Engineer: How does this minibinder sit on its target, a polyhydroxyalkanoic acid system protein from Variovorax?

Target sequence: MPDIHIERSHQLGIEAARAIARKWVSQVEQDYGLACSYEEGQARDIGRFSRAGIDGSVEVSGDSFTLRATLAGLFSGFSGQIKERLRQKLDDLLGRPDDDEDDDDAYNDKDWR

Starting design: ESFVEANADLMYLLAKDMSERDVQRFIRAARAGARADGKISEAQFEEIIRIMRRKYDRYRAAQ

Folding the sequences together gives this model.
Amino acid sequence: MPDIHIERSHQLGIEAARAIARKWVSQVEQDYGLACSYEEGQARDIGRFSRAGIDGSVEVSGDSFTLRATLAGLFSGFSGQIKERLRQKLDDLLGRPDDDEDDDDAYNDKDWR
Amino acid sequence: ESFVEANADLMYLLAKDMSERDVQRFIRAARAGARADGKISEAQFEEIIRIMRRKYDRYRAAQ
């Protein structure tokens, strides 16, 4: 499994979801110096982001966002905090309350020191 | 070298708004991760931390 996996369902349709995903990609590019690209498809888009230390994607459909990221070992012990930063940006753009109760299968590494 | 600097930069971007206590926790987790994966020598890790600490201290002093 990737170090970070975030799923969000929605009912926005692909055009509105695409606009949100492009903003999300732009924000993470700005905040973390990521190299980003965004490829539009007919039913599904994929945004990719990478730099030394982090590599990932966001897949976008008319009813879902799926974000995945892999971290170098140097950063793997901080994956929960990185996940929360990426999640918060996405949820802010979706206009959702800051409620971190994810779907049941949310990865959360709380044993950090 | 650019590998060391690239990793130090990302560590700094993640750490710049943390308290000193949280930076210490982050460094501890990073050391454990680097040792477990084995792709970074101890000397490389120490240089990464030195560069990151310098950037962090300068940023925090300017706040």

Analyst: The structures, and every verdict that binding rises, falls or holds, are computed rather than measured. The binder's first helix lays Leu10, Met11, Leu13 and Leu14 across a hydrophobic target patch that includes Tyr32, Leu74, Phe75 and Ile82. Phe26, on the second helix, meets target Phe75 and Phe78. All three helices gather around target Leu74, with Ala30 on the second and Phe45 and Ile48 on the third. This design is our first baseline.

Engineer: What does mutating the binder's isoleucine 48 to lysine do?

Analyst: It is predicted to impair binding severely. Ile48 rests against target Leu74, and with lysine no reliable pose emerges. Burying a charge beside that leucine is probably costly.

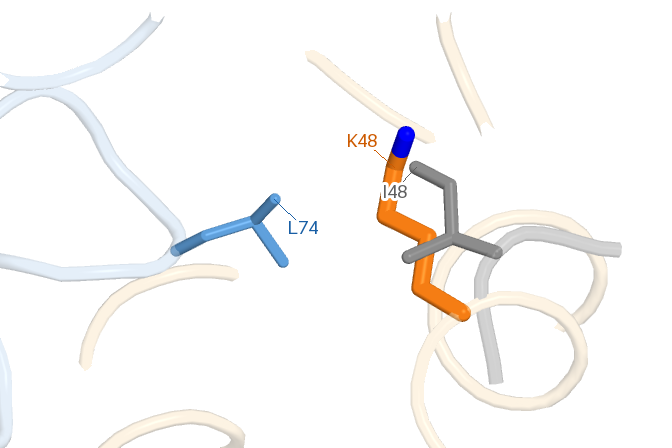
Isoleucine 48 to lysine beside target Leu74, with the old side chain gray, the new one orange and target residues blue. Dashes in these pictures mark polar contacts in a single prediction; the text follows the consensus of the predictions, so the two can differ.

Engineer: And methionine 11 to valine, on the first helix?

Analyst: The calculation disfavors it. Valine keeps target Leu74 and Phe75 and adds Phe78, while neighboring contacts rearrange. A short, branched side chain may fit less well than flexible methionine.

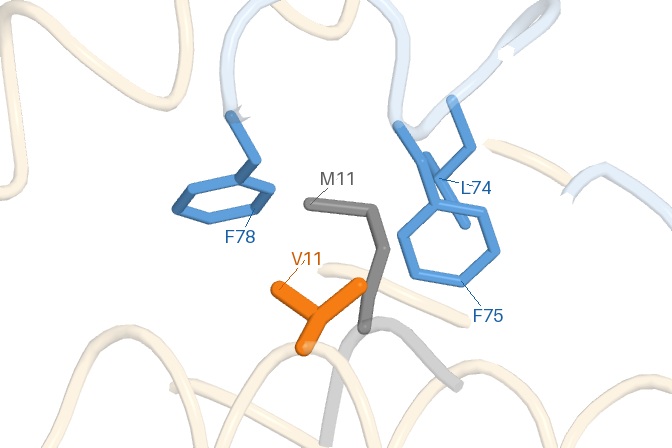
Methionine 11 to valine, with target Leu74, Phe75 and Phe78.

Engineer: What about alanine 15 to leucine together with glutamine 24 to glutamate?

Analyst: The pair is predicted to improve binding and joins the baseline. Neither original residue has a steady target contact. Leu15, on the first helix, grazes target Phe78, while Glu24, on the second, still has none. Binder Asp9 also settles against target Arg51, which loses its hydrogen bond to binder Ala6. Neither mutation can be credited alone.

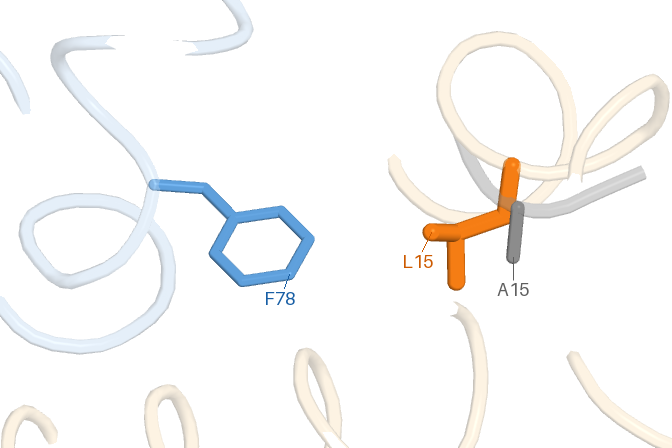
Alanine 15 to leucine, with target Phe78.

Engineer: How does methionine 11 to phenylalanine fare?

Analyst: This design is predicted to bind far more weakly. Like valine, the ring adds target Phe78 to Leu74 and Phe75, but binder Asp9 loses its salt bridge to target Arg51. Shape seems to matter more here than reaching another hydrophobic residue.

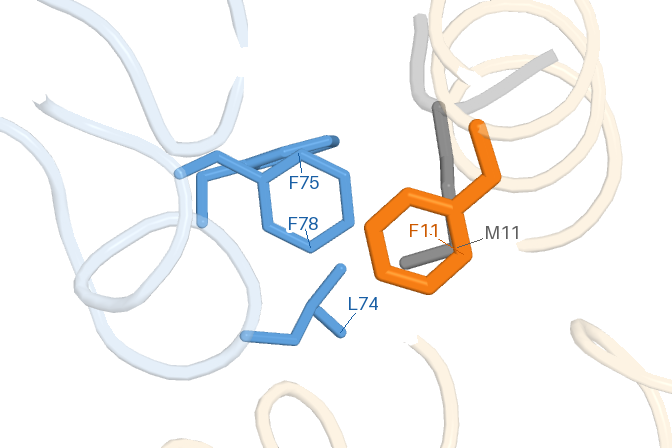
Methionine 11 to phenylalanine, with target Leu74, Phe75 and Phe78.

Engineer: On the second helix, what about alanine 29 to glycine?

Analyst: It is predicted to be harmless, with no gain, so the baseline keeps alanine. The contact with target Gly77 disappears along with the methyl group, suggesting it contributes little.

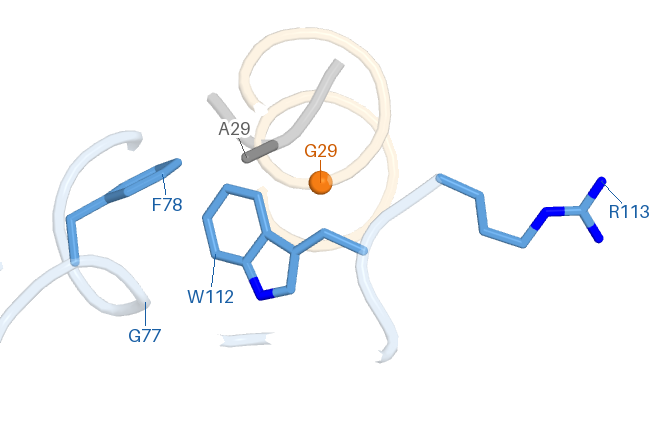
Alanine 29 to glycine, with target Gly77, Phe78, Trp112 and Arg113.

Engineer: And leucine 13 to tyrosine?

Analyst: That mutation is predicted to be harmful. Tyrosine still lies against target Tyr32 and adds a backbone hydrogen bond to target Arg85, but binder Asp9, Leu14 and Ile48 each lose some packing. The larger ring may nudge the binder out of place.

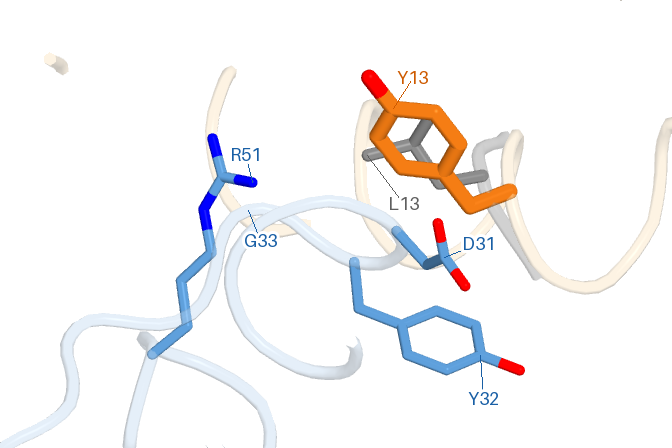
Leucine 13 to tyrosine, with target Asp31, Tyr32, Gly33 and Arg51.

Engineer: What about methionine 18 to glutamine, in the loop after the first helix?

Analyst: Predicted binding is about the same, and the baseline stands. Methionine leans on target Phe78 and Gln81, whereas glutamine only brushes Gln81 and Arg85. This loop's packing appears dispensable.

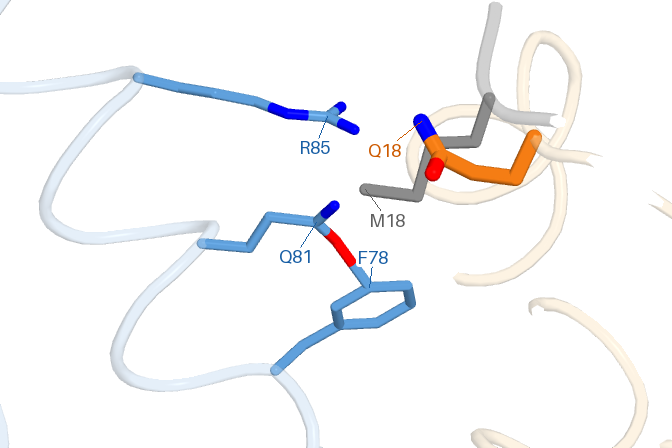
Methionine 18 to glutamine, with target Phe78, Gln81 and Arg85.

Engineer: How about leucine 13 to isoleucine?

Analyst: The calculation is indifferent, so leucine stays. Both pack against target Tyr32, and an aliphatic side chain of this size seems sufficient. Binder Leu14 loses its Tyr32 contact here as it does with tyrosine at 13, so that loss alone is unlikely to explain tyrosine's penalty.

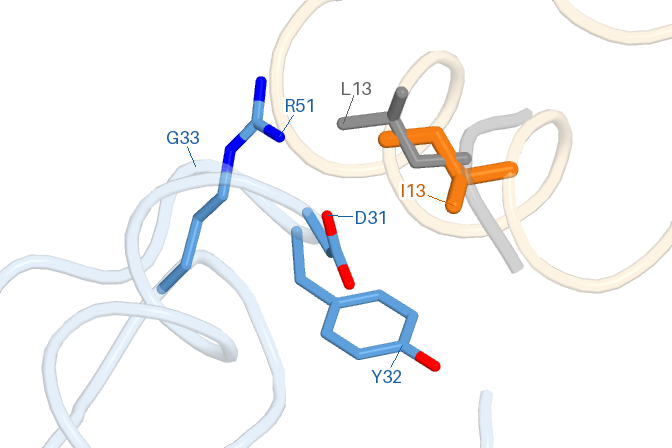
Leucine 13 to isoleucine, with target Asp31, Tyr32, Gly33 and Arg51.

Engineer: Next door, what does leucine 14 to tyrosine do?

Analyst: It is strongly disfavored by the calculation. Leucine nestles among target Tyr32, Phe75 and Ile82, with a backbone hydrogen bond to Arg85. Tyrosine touches Tyr32 and Arg85 but gives up that bond, Phe75 and Ile82. Its long, polar-tipped ring probably cannot fit the same hollow.

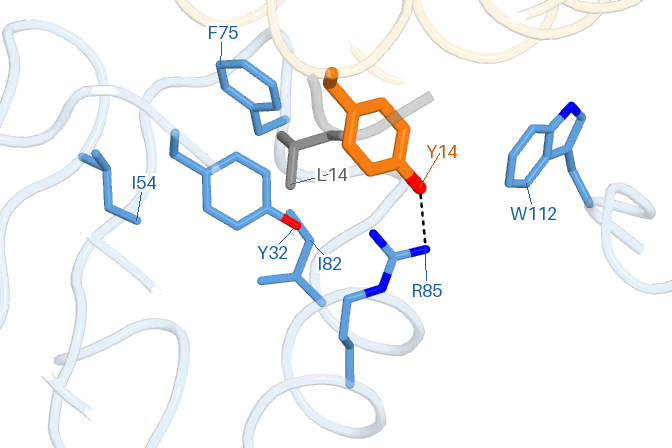
Leucine 14 to tyrosine, with target Tyr32, Ile54, Phe75, Ile82 and Arg85.

Engineer: And aspartate 9 to glutamine with isoleucine 48 to phenylalanine?

Analyst: Together they are predicted to impair binding greatly. On the first helix, neutral glutamine loses the salt bridge to target Arg51. On the third, phenylalanine keeps isoleucine's contact with target Leu74. The lost charge, the added bulk or both could be responsible.

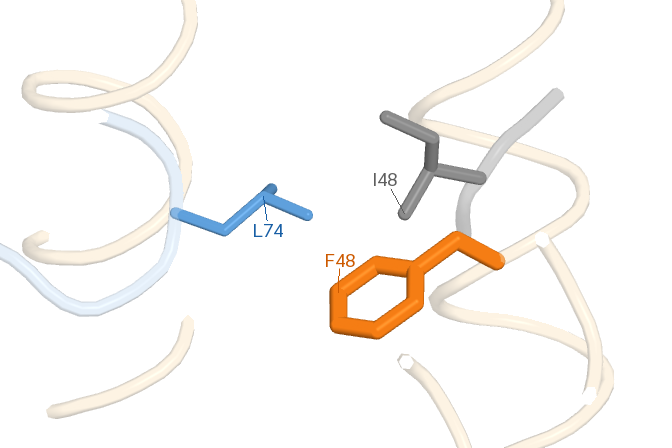
Isoleucine 48 to phenylalanine, with target Leu74.

Engineer: What happens with leucine 10 to tryptophan plus leucine 14 to glutamate?

Analyst: The design is predicted to bind much more weakly. Tryptophan keeps target Ile54 and Phe75 and adds Tyr32 and Ile82. Glutamate leaves Phe75 but forms hydrogen bonds with target Tyr32 and Gln81 and a salt bridge with Arg85, while binder Asp9 loses its own bridge. The new polar contacts may not repay putting a charge in a hydrophobic site, though tryptophan's bulk could also be at fault.

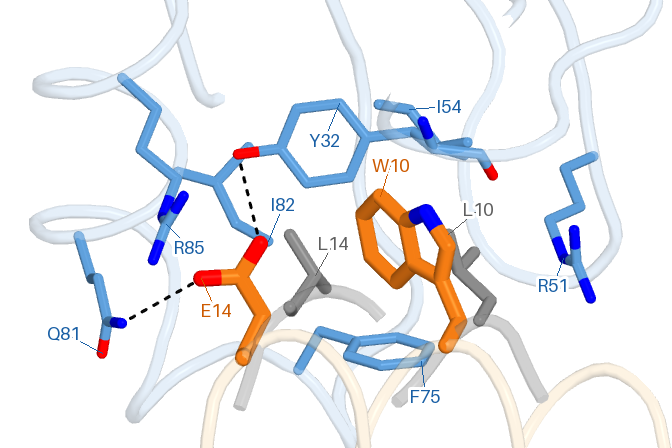
Leucine 10 to tryptophan and leucine 14 to glutamate, with target Tyr32, Arg51, Ile54, Phe75, Gln81, Ile82 and Arg85.

Engineer: Back on the second helix, what about alanine 30 to aspartate?

Analyst: It is predicted to be very harmful. Alanine sits against target Leu74, and the aspartate design cannot be placed with confidence. A carboxylate there would probably shed water without finding a compensating charge.

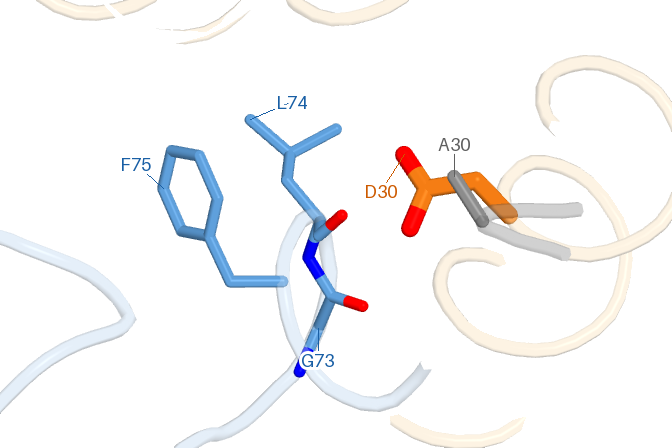
Alanine 30 to aspartate, with target Gly73, Leu74 and Phe75.

Engineer: And phenylalanine 26 to tyrosine?

Analyst: This design is predicted to bind more tightly and becomes the baseline. Either ring lies against target Phe78, and the hydroxyl shows no new hydrogen bond to the target. The contacts leave the gain unexplained.

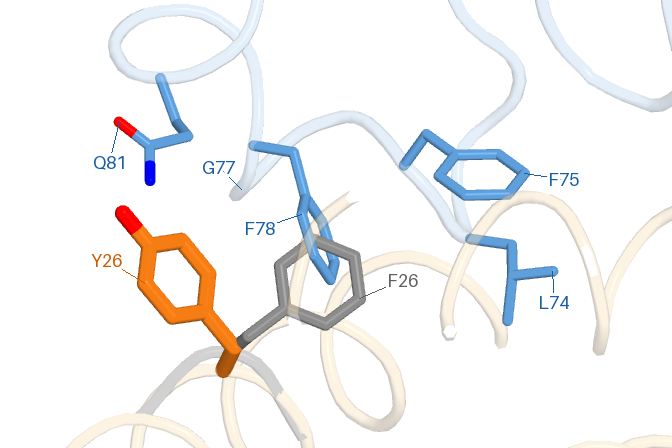
Phenylalanine 26 to tyrosine, with target Leu74, Phe75, Gly77, Phe78 and Gln81.

Engineer: How does leucine 10 to glutamine with aspartate 37 to histidine fare?

Analyst: The calculation heavily disfavors the pair, and the pose becomes uncertain. In the baseline, Leu10 covers target Ile54 and Phe75, while Asp37, on the second helix, hydrogen bonds to the backbone of target Gly73. Either mutation could remove an anchor.

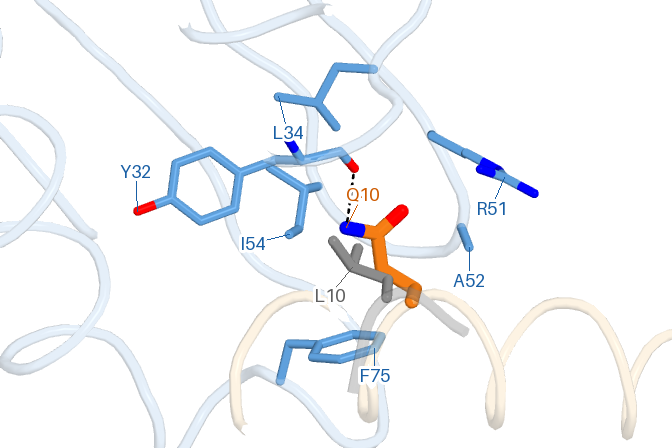
Leucine 10 to glutamine, with target Tyr32, Leu34, Arg51, Ala52, Ile54 and Phe75.

Engineer: What about asparagine 7 to tyrosine, early in the first helix?

Analyst: It is predicted to impair binding. Both residues touch target Ala52 and Leu74, but tyrosine trades a hydrogen bond to the backbone of target Gly53 for packing against Gly53 and Phe75. The ring may crowd this spot.

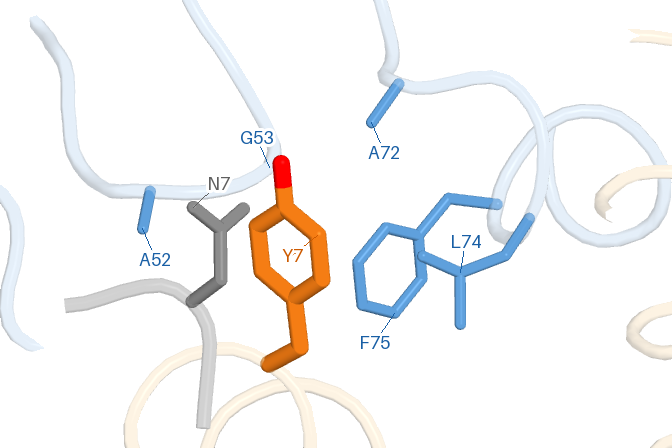
Asparagine 7 to tyrosine, with target Ala52, Gly53, Ala72, Leu74 and Phe75.

Engineer: And phenylalanine 3 to methionine, asparagine 7 to alanine and alanine 30 to serine together?

Analyst: The combination is predicted to be helpful, and all three enter the baseline. Met3, on the first helix, skims target Ala52, where phenylalanine has no steady contact. Ala7 gives up the Gly53 hydrogen bond and lightly touches target Ala52, Leu74 and Phe75. Ser30 keeps alanine's packing against target Leu74 and adds a hydrogen bond to its backbone. A small, uncharged hydroxyl plausibly suits a site that rejects aspartate, but its effect is not isolated.

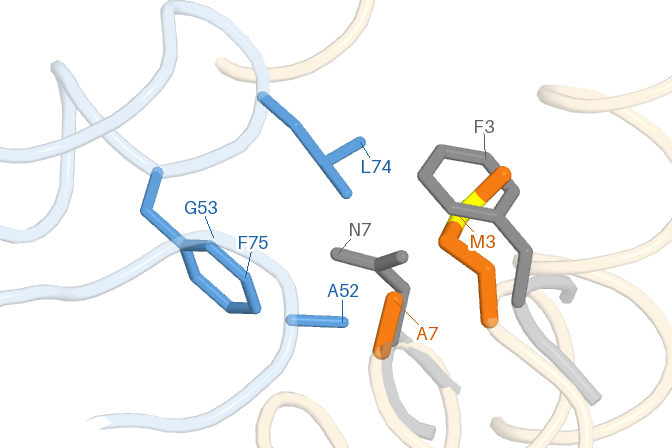
Asparagine 7 to alanine and phenylalanine 3 to methionine, with target Ala52, Gly53, Leu74 and Phe75.

Engineer: Which design is best overall?

Analyst: That one, which is predicted to bind far more tightly than the start and has a confidently modelled interface. It carries Met3, Ala7, Leu15, Glu24, Tyr26 and Ser30.

Final design: ESMVEAAADLMYLLLKDMSERDVERYIRASRAGARADGKISEAQFEEIIRIMRRKYDRYRAAQ

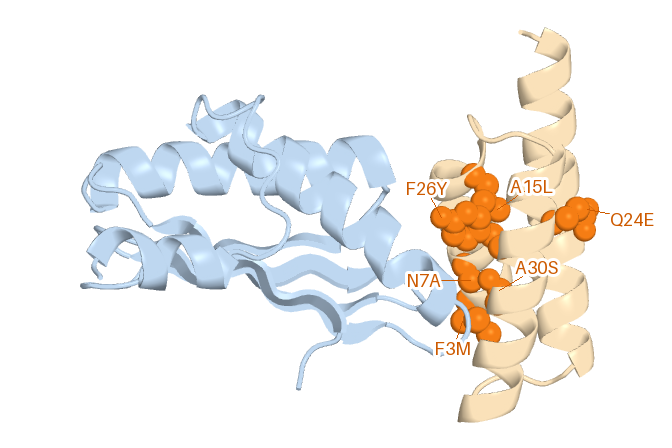
The whole final complex, with the target pale blue, the binder pale orange and side chains that differ from the start as orange spheres.

Engineer: So what does this target want from a binder?

Analyst: The predictions favor a closely fitted hydrophobic face over target Tyr32, Leu74, Phe75, Phe78 and Ile82. On the binder, that means leucine at 10 and 14, flexible methionine at 11, leucine or isoleucine at 13, and tyrosine at 26. Around target Leu74, they favor a small, uncharged residue at binder position 30 and nonpolar neighbors at 34, 45 and 48. The best design also keeps two polar anchors, Asp9 to target Arg51 and Asp37 to the backbone of target Gly73, though neither is tested alone. Binder positions 18 and 29 look tolerant.

The predictions argue against charge at 30 or 48, valine at 11, aromatic rings at 7, 11, 13 or 14 and, less certainly, glutamine or tryptophan at 10 and glutamate at 14. Several disfavored designs gain contacts, so the fit of a side chain appears to matter more than how much it touches.